# Substitutions in a nanobody against a RelE/ParE family toxin

Target, a type II toxin-antitoxin system RelE/ParE family toxin from the Chryseobacterium group: MFKIRWMPEAEQEYYSTLEYWIEHNKSTEYSLKIMQEVERFEEILISNPHLGKTTNTELSVLKITMLNQFYIYYKVTQRTINIIAFKSTHEDHHKHGLGI

Starting binder, a 122-residue nanobody (VHH): DVQLVESGGGLVQAGGSLRLSCAASGFIPNVPGSYWGRQAPGKGREWVSGIFERFGYAAYASSVKGRFTISRDNAKNTLYLQMNNLKPEDTALYYCARSKKYTLRPSFFGYWGQGTQVTVSS

This is the structural model for those sequences.
């Protein structure tokens, strides 16, 4: 069975996103929705690791779009799904070193 | 070491109220999540409510929103769950937890107590 591993940088990006929306909205509701969707996609990826769209063939990076607002970038190695970035769809991706 | 002890459970009629307490003893690490979970007979554990400790805002599962209120007394190191308008489907073993992760999955909680039984009769 595949397992999920969050790279430290990706986990920090994810947690910072949750905290940003809590503070911005003065409410946990949207961040709770983000958490629910992330955990749903983790389950889907365990069952279907190559579901994401290839976004960098040289680096074997896959991407899932979530809530029409976020990208989950990941790589698959043996029995592990490695989450390497969690980004807003509005960020400038040229500066993040993903080669996309 | 952290020890978490829940209390305040019992038998109550539908529509009634209970207030659960979770007393912490020992060193309580500065972790981002303070949660209540529950386990109904023959079912898996379920996330019920939590406080995002950095900001102090509360979150609730949709099944309990509007009926349950989580709160904390920092002076007593105690987490509370006020449960109003209780329903038979709220019957479960309730336990509190502290977590290093922002998660809705009880299997990723770090520290948890043995729980207190809540039984809601019709």
């Amino acid at each position: 069975m595949f397992k999920i591993r969050w790279m430290p940088e990706a986990e920090q990006e994810y947690y910072s996103t949750l905290e940003y929306w809590i503070e911005h909205n003065k409410s946990t509701e949207y961040s709770l929705k983000i958490m629910q969707e992330v955990e749903r996609f983790e389950e889907i990826l365990i069952s279907n690791p190559h579901l994401g769209k290839t976004t960098n063939t040289e680096l074997s990076v896959l991407k899932i779009t979530m809530l029409n607002q976020f990208y989950i970038y990941y790589k698959v190695t043996q029995r592990t799904i490695n989450i390497i970035a969690f980004k807003s769809t509005h960020e400038d991706h040229h500066k993040h070193g993903l080669g996309i | 070491d952290v020890q978490l002890v829940e209390s305040g459970g019992g038998l109550v009629q539908a529509g009634g109220s209970l207030r659960l307490s979770c007393a912490a003893s020992g060193f309580i690490p500065n972790v981002p999540g303070s949660y209540w979970g529950r386990q109904a007979p023959g079912k898996g554990r379920e996330w019920v409510s939590g406080i995002f400790e950095r900001f102090g805002y509360a979150a609730y599962a949709s099944s309990v929103k509007g009926r349950f209120t989580i709160s904390r007394d920092n002076a007593k190191n105690t987490l509370y769950l006020q449960m109003n308008n209780l329903k038979p489907e709220d019957t479960a073993l309730y336990y509190c937890a502290r977590s290093k992760k922002y998660t809705l999955r009880p299997s990723f909680f770090g520290y948890w107590g043995q729980g207190t039984q809540v039984t809601v009769s019709s």

The site was mostly helical and rich in glutamate. Target residues Y15, L18, I22, L32 and M35 offered hydrophobic surface, E11, E19, E23, E29, E39, E42 and E43 supplied negative charge, and K26 and S27 lay in a loop between the helical stretches. The starting nanobody met this surface mainly through CDR2 and CDR3. Numbering is sequential along each chain and follows no antibody scheme.

All structures and effects on binding were computed from models of the complex, and none was measured. Each round altered the best design so far, called the baseline, and was judged against it.

## 1. Y57→K + S107→E

Binder Y57, in CDR2, rested against target I22 and K26, while S107, in CDR3, had no steady contact. In models of the complex, the variant bound more favorably than the starting design, and it became the baseline.

K57 kept only the contact with target K26, and E107 found no steady partner. Elsewhere, binder L104 gained packing against target E39, and R105 gained a hydrogen bond to that residue's backbone. CDR3 may have settled better, but neither substitution could be credited alone.

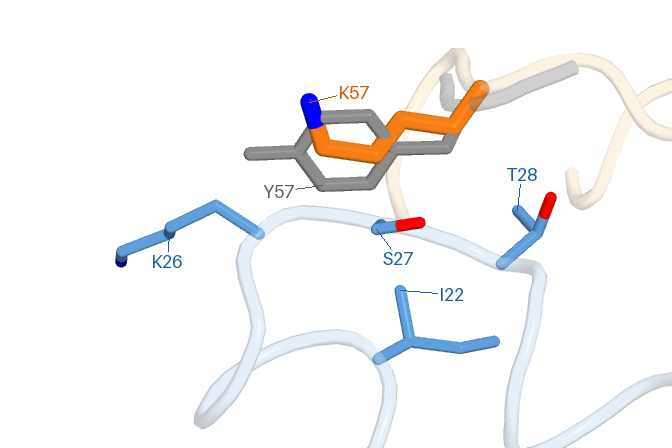
Y57→K with target I22, K26, S27 and T28, showing the old side chain in gray, the new one in orange and target residues in blue. Each close-up shows one of several predicted models, with close polar atoms joined by dashes; the discussion ignores those that don't recur across predictions.

## 2. A59→K

Binder A59, in CDR2, lightly brushed target T28 and L32. The predicted verdict on lysine was strongly detrimental, and alanine stayed.

The variant could not be placed reliably on the target, so its contacts were unknown. A long, charged side chain probably did not fit where a methyl group had sat.

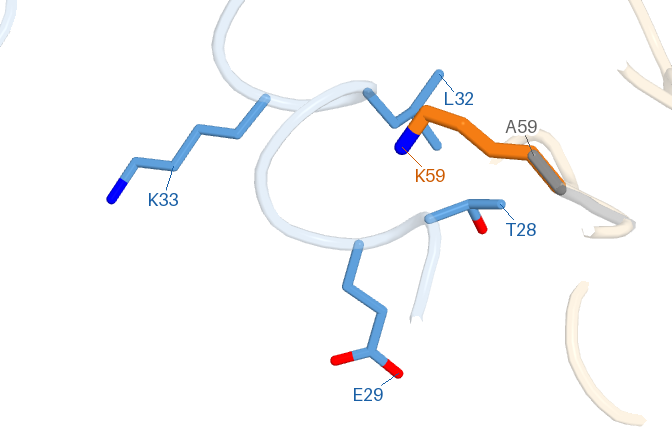
A59→K, laid onto the earlier design's pose, with target T28, E29, L32 and K33.

## 3. T103→N

Binder T103, in CDR3, formed a hydrogen bond to target E39. Asparagine registered as a large predicted regression from the baseline and was dropped.

No dependable binding arrangement emerged. Asparagine can also donate hydrogen bonds, but it reaches farther and lacks threonine's β-branch, so the geometry of the donor probably mattered.

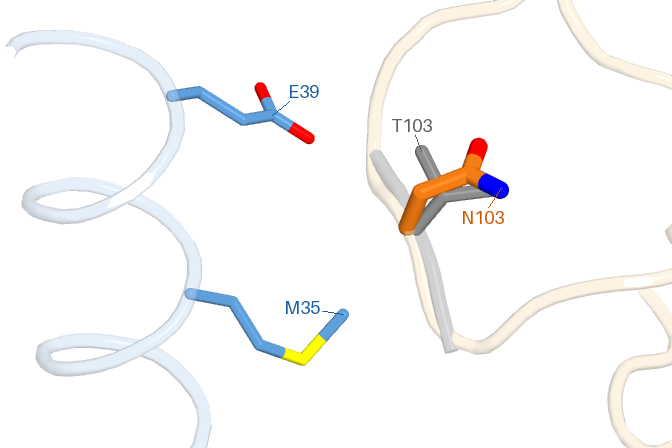
T103→N with target M35 and E39.

## 4. F108→K

Binder F108, in CDR3, had no lasting contact with the target. The computed outcome of lysine for target engagement was an improvement, and K108 joined the baseline.

The lysine only grazed target E42. A positive charge near this acidic patch may have helped through longer-range attraction, which needs no fixed salt bridge.

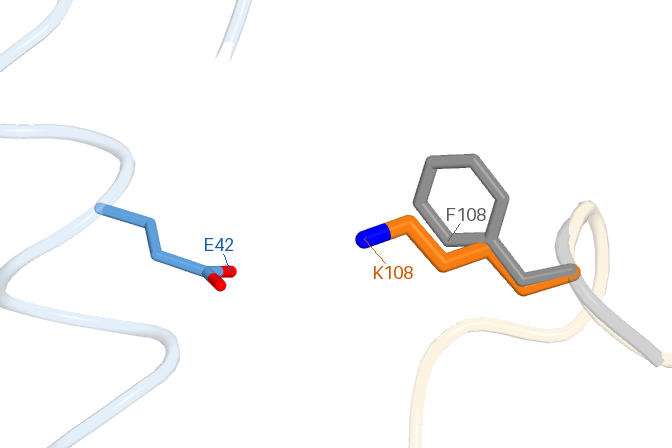
F108→K with target E42.

## 5. R54→F + L104→I

Binder R54, in CDR2, lay against target E19 and formed a salt bridge with it. L104, in CDR3, nestled among target L32, M35, Q36 and E39, with its backbone hydrogen-bonded to E39. The modelled variant bound less favorably than the baseline, and neither substitution was kept.

F54 only skimmed E19. I104 preserved the backbone bond but packed against Q36 alone. The lost charge pair, a poorer fit of the β-branched isoleucine, or both could explain the result.

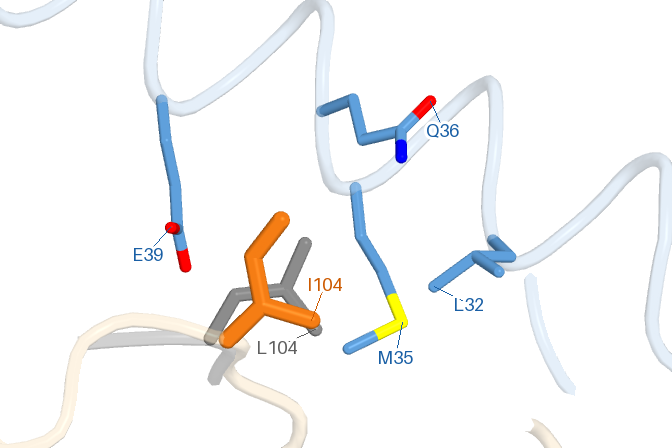
L104→I with target L32, M35, Q36 and E39.

## 6. K57→Y + K101→R

Binder K57 leaned on target K26, and K101, in CDR3, formed a salt bridge with target E11. The pair of substitutions was predicted to be strongly detrimental, and the baseline stood.

The restored tyrosine contacted target I22, K26 and T28, and R101 kept the salt bridge. Elsewhere, binder F52 lost target T28, F55 lost target E23, and R105 gave up its salt bridge to target E42 while gaining packing against E43. These scattered changes suggested a shifted fit, which this round alone could not assign to either substitution.

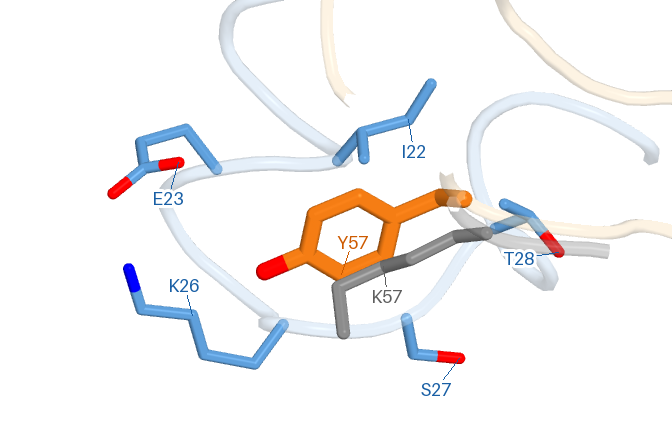
K57→Y with target I22, E23, K26, S27 and T28.

## 7. R105→H

Binder R105, in CDR3, formed salt bridges with target E39, E42 and E43. It also lay along E39 and hydrogen-bonded to its backbone. Histidine came out as a predicted regression from the baseline, so arginine remained.

H105 still lay against E39 and made hydrogen bonds to E42 and, through its own backbone, to E39. The salt bridges were gone, however. Shorter and mostly neutral, histidine probably complemented the glutamate cluster less well.

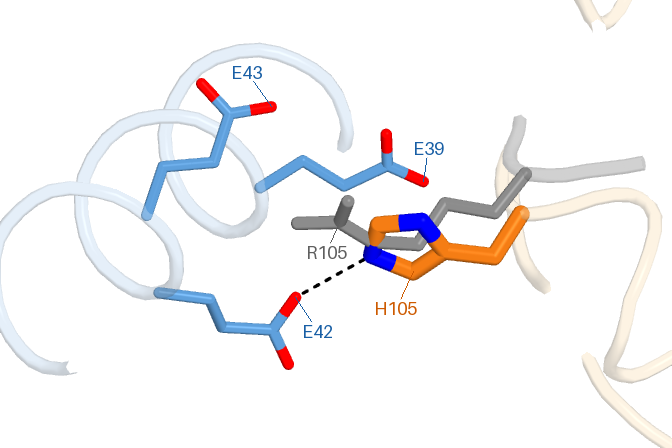
R105→H with target E39, E42 and E43.

## 8. A59→Q

Binder A59 made only glancing contact with target T28 and L32. The computed outcome of glutamine was a large loss of engagement, and it was discarded.

Q59 touched the same residues just as lightly. Binder K57 gained contact with target T28, but F55 lost target E23 and Y102 lost its backbone hydrogen bond to target Y15. Together with round 2, this suggested that a longer side chain here, charged or not, disturbed the seating of the binder.

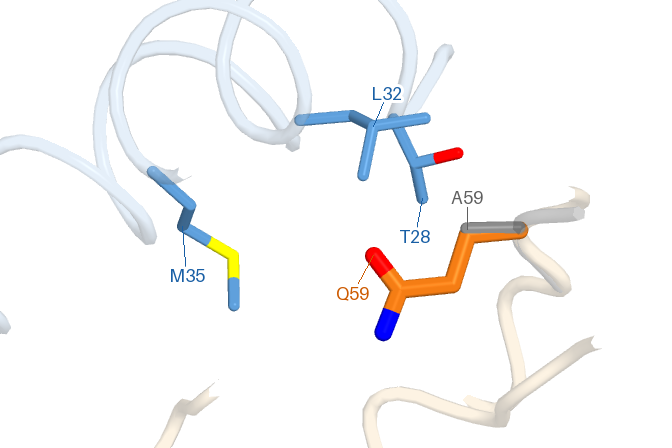
A59→Q with target T28, L32 and M35.

## 9. T103→P + R105→Y

Binder T103 hydrogen-bonded to target E39, while R105 paired with target E39, E42 and E43. In the predictions, the variant bound far less favorably than the baseline, and it was set aside.

Its position on the target was uncertain. Proline removes a hydroxyl and constrains the backbone, and tyrosine removes a positive charge. Either could have undone the hold of CDR3 around E39.

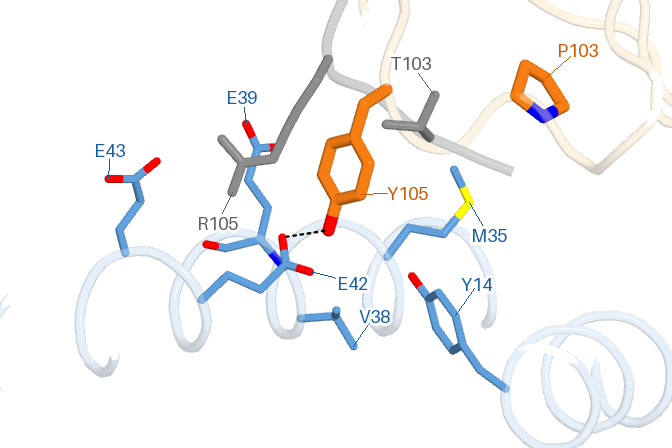
T103→P + R105→Y with target Y14, M35, V38, E39, E42 and E43.

## 10. F52→H

Binder F52, in CDR2, sat against target I22, T28 and M35. The computed verdict on histidine was strongly detrimental, and phenylalanine was retained.

Modelling gave no trustworthy complex. A smaller, more polar ring was probably a poor match for this largely hydrophobic patch, where its nitrogens would have to shed water.

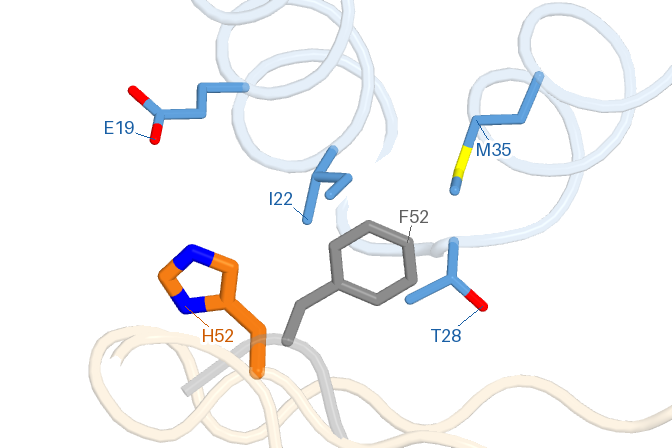
F52→H, laid onto the earlier design's pose, with target E19, I22, T28 and M35.

## 11. R105→D

Binder R105 lay along target E39 and made salt bridges to E39, E42 and E43. Aspartate marked a large predicted regression, and the baseline was unchanged.

D105 made only a backbone hydrogen bond to E39. New contacts from binder K57 to target I22 and from A59 to target L32 did not compensate. The order of arginine, then histidine, then aspartate followed charge, suggesting that repulsion added to the cost of the lost salt bridges.

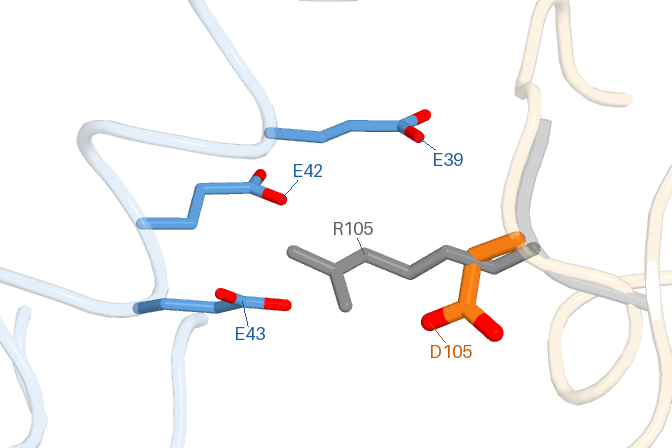
R105→D with target E39, E42 and E43.

## 12. Y102→F

Binder Y102, in CDR3, lay across target Y15, L18 and E19, with a hydrogen bond to E19 and a backbone hydrogen bond to Y15. The predicted outcome of removing its hydroxyl was a large loss, so tyrosine stayed.

F102 preserved the packing and the backbone bond, but not the bond to E19. Binder R54 also stopped packing against E19, and K57 traded target K26 for I22. The hydroxyl probably helped organize the interface around E19.

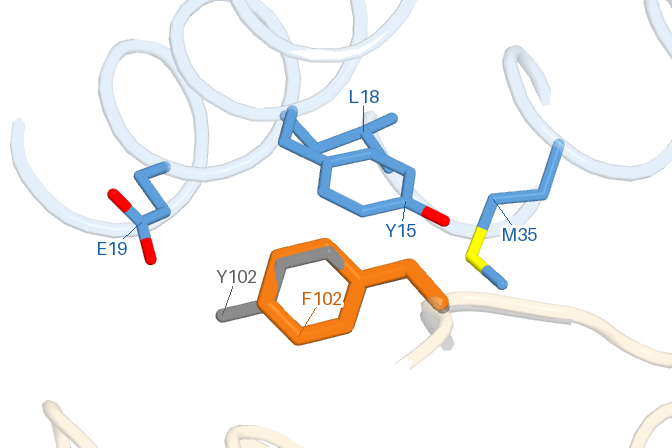
Y102→F with target Y15, L18, E19 and M35.

## 13. L104→K

Binder L104 occupied the surface formed by target L32, M35, Q36 and E39. The lysine variant was modelled as binding far less favorably than the baseline and was not carried forward.

It found no well-defined placement. Despite the nearby glutamate, this position seemed to need hydrophobic bulk, since burying a charge against leucine and methionine is costly.

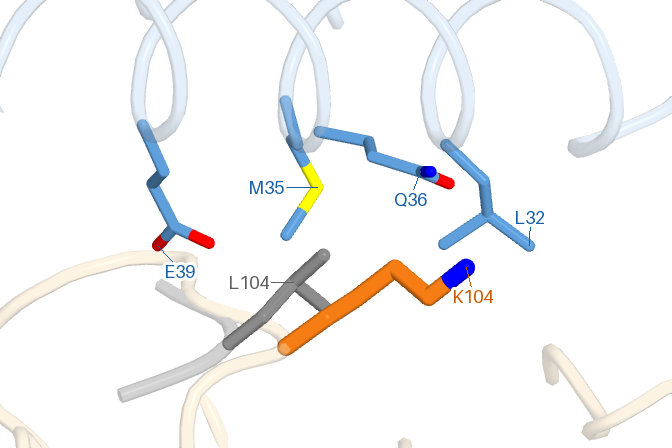
L104→K with target L32, M35, Q36 and E39.

## 14. P32→L

Binder P32, in CDR1, made no consistent contact with the target. The predicted verdict on leucine was beneficial, and it entered the baseline.

The binder's new L32 reached target Y15, bringing CDR1 into the interface. Added hydrophobic contact with the aromatic ring was the likely reason, although releasing proline's backbone constraint may also have helped.

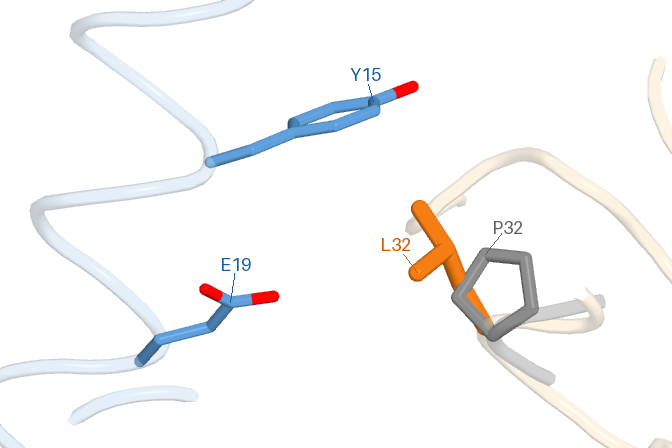
P32→L with target Y15 and E19.

## 15. K100→W

Binder K100, in CDR3, had marginal contact with target Y15. Tryptophan registered as essentially no predicted change from the baseline, which kept lysine.

W100 also just brushed Y15, and binder R54 lost its packing against target E19. That such different side chains fared alike suggested a peripheral position.

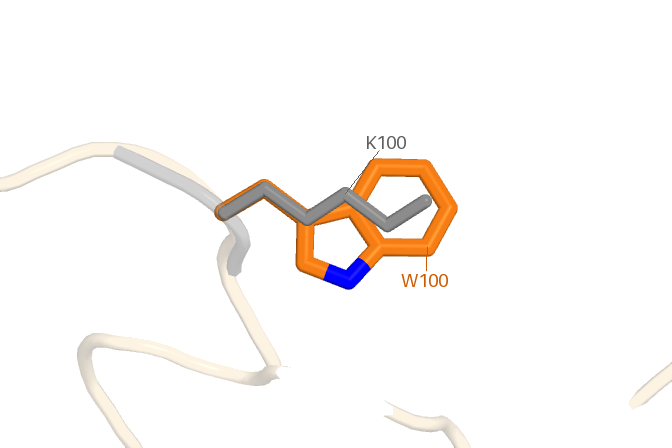
K100→W, with no target residue close enough to be drawn.

## 16. K101→R

Binder K101 formed a salt bridge with target E11. Computed engagement with arginine was about the same, and lysine remained.

R101 made the same bridge, so either positive side chain appeared to serve. This pointed to K57→Y as the likelier cause of the loss in round 6, although the baseline had since changed and the two substitutions might have interacted.

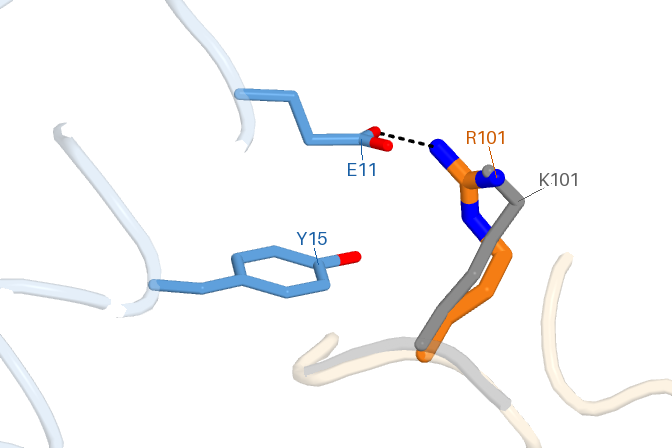
K101→R with target E11 and Y15.

## 17. A58→S

Binder A58, in CDR2, hydrogen-bonded through its backbone to target T28. In the modelled complex, the serine variant bound about as favorably as the baseline, and alanine was kept.

S58 preserved the bond. Because the main chain made this interaction, a small change of side chain probably mattered little.

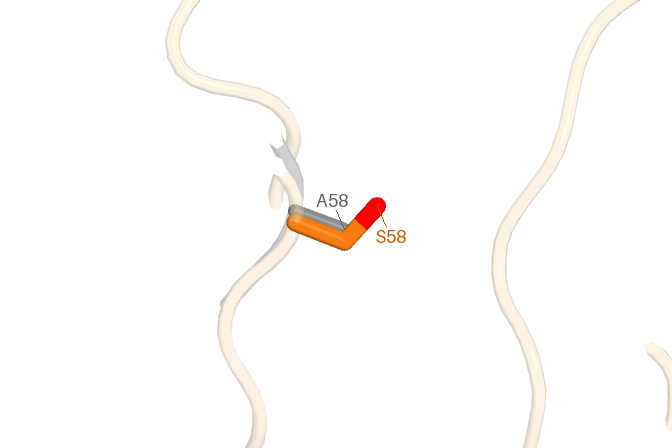
A58→S, with no target residue near enough to be shown.

## The final design and what the target favored

The best design carried P32→L + Y57→K + S107→E + F108→K. It was predicted to bind far better than the start, with a confidently modelled interface.

Final sequence: DVQLVESGGGLVQAGGSLRLSCAASGFIPNVLGSYWGRQAPGKGREWVSGIFERFGKAAYASSVKGRFTISRDNAKNTLYLQMNNLKPEDTALYYCARSKKYTLRPEKFGYWGQGTQVTVSS

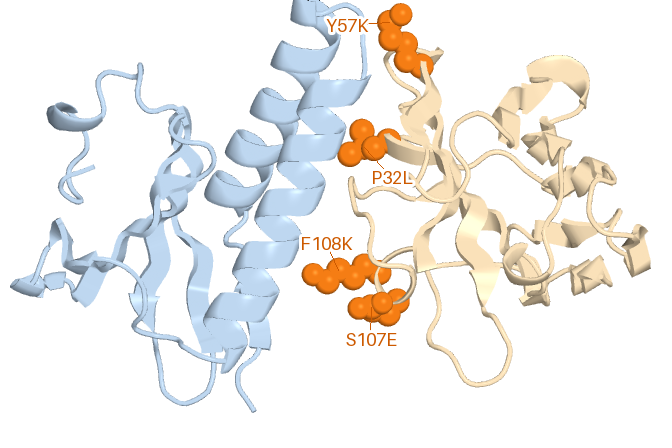
The whole final complex, with the target in pale blue, the binder in pale orange and the side chains that differ from the start as orange spheres.

The predictions favored a hydrophobic center. Binder F52 and L104 covered the patch around target I22, L32 and M35, and leucine at binder position 32 extended the contact to target Y15. They also favored well-placed hydroxyls, with binder Y102 bonding to target E19 and T103 to target E39.

Around that center, the models favored positive charge facing the target's glutamates: arginine at binder position 105 for E39, E42 and E43, lysine or arginine at 101 for E11, and lysine at 108 near E42. Binder R54, K57 and E107 belonged to the best design but were tested only in paired substitutions, while positions 58 and 100 tolerated the changes tried.

The binder changes to avoid, by these predictions, were long side chains at 59, polar or charged replacements at 52 and 104, loss of the hydroxyl at 102 or 103, and removal or reversal of the charge at 105. Even on this acidic target, added positive charge was favored only where it appeared to have room and left the hydrophobic center intact.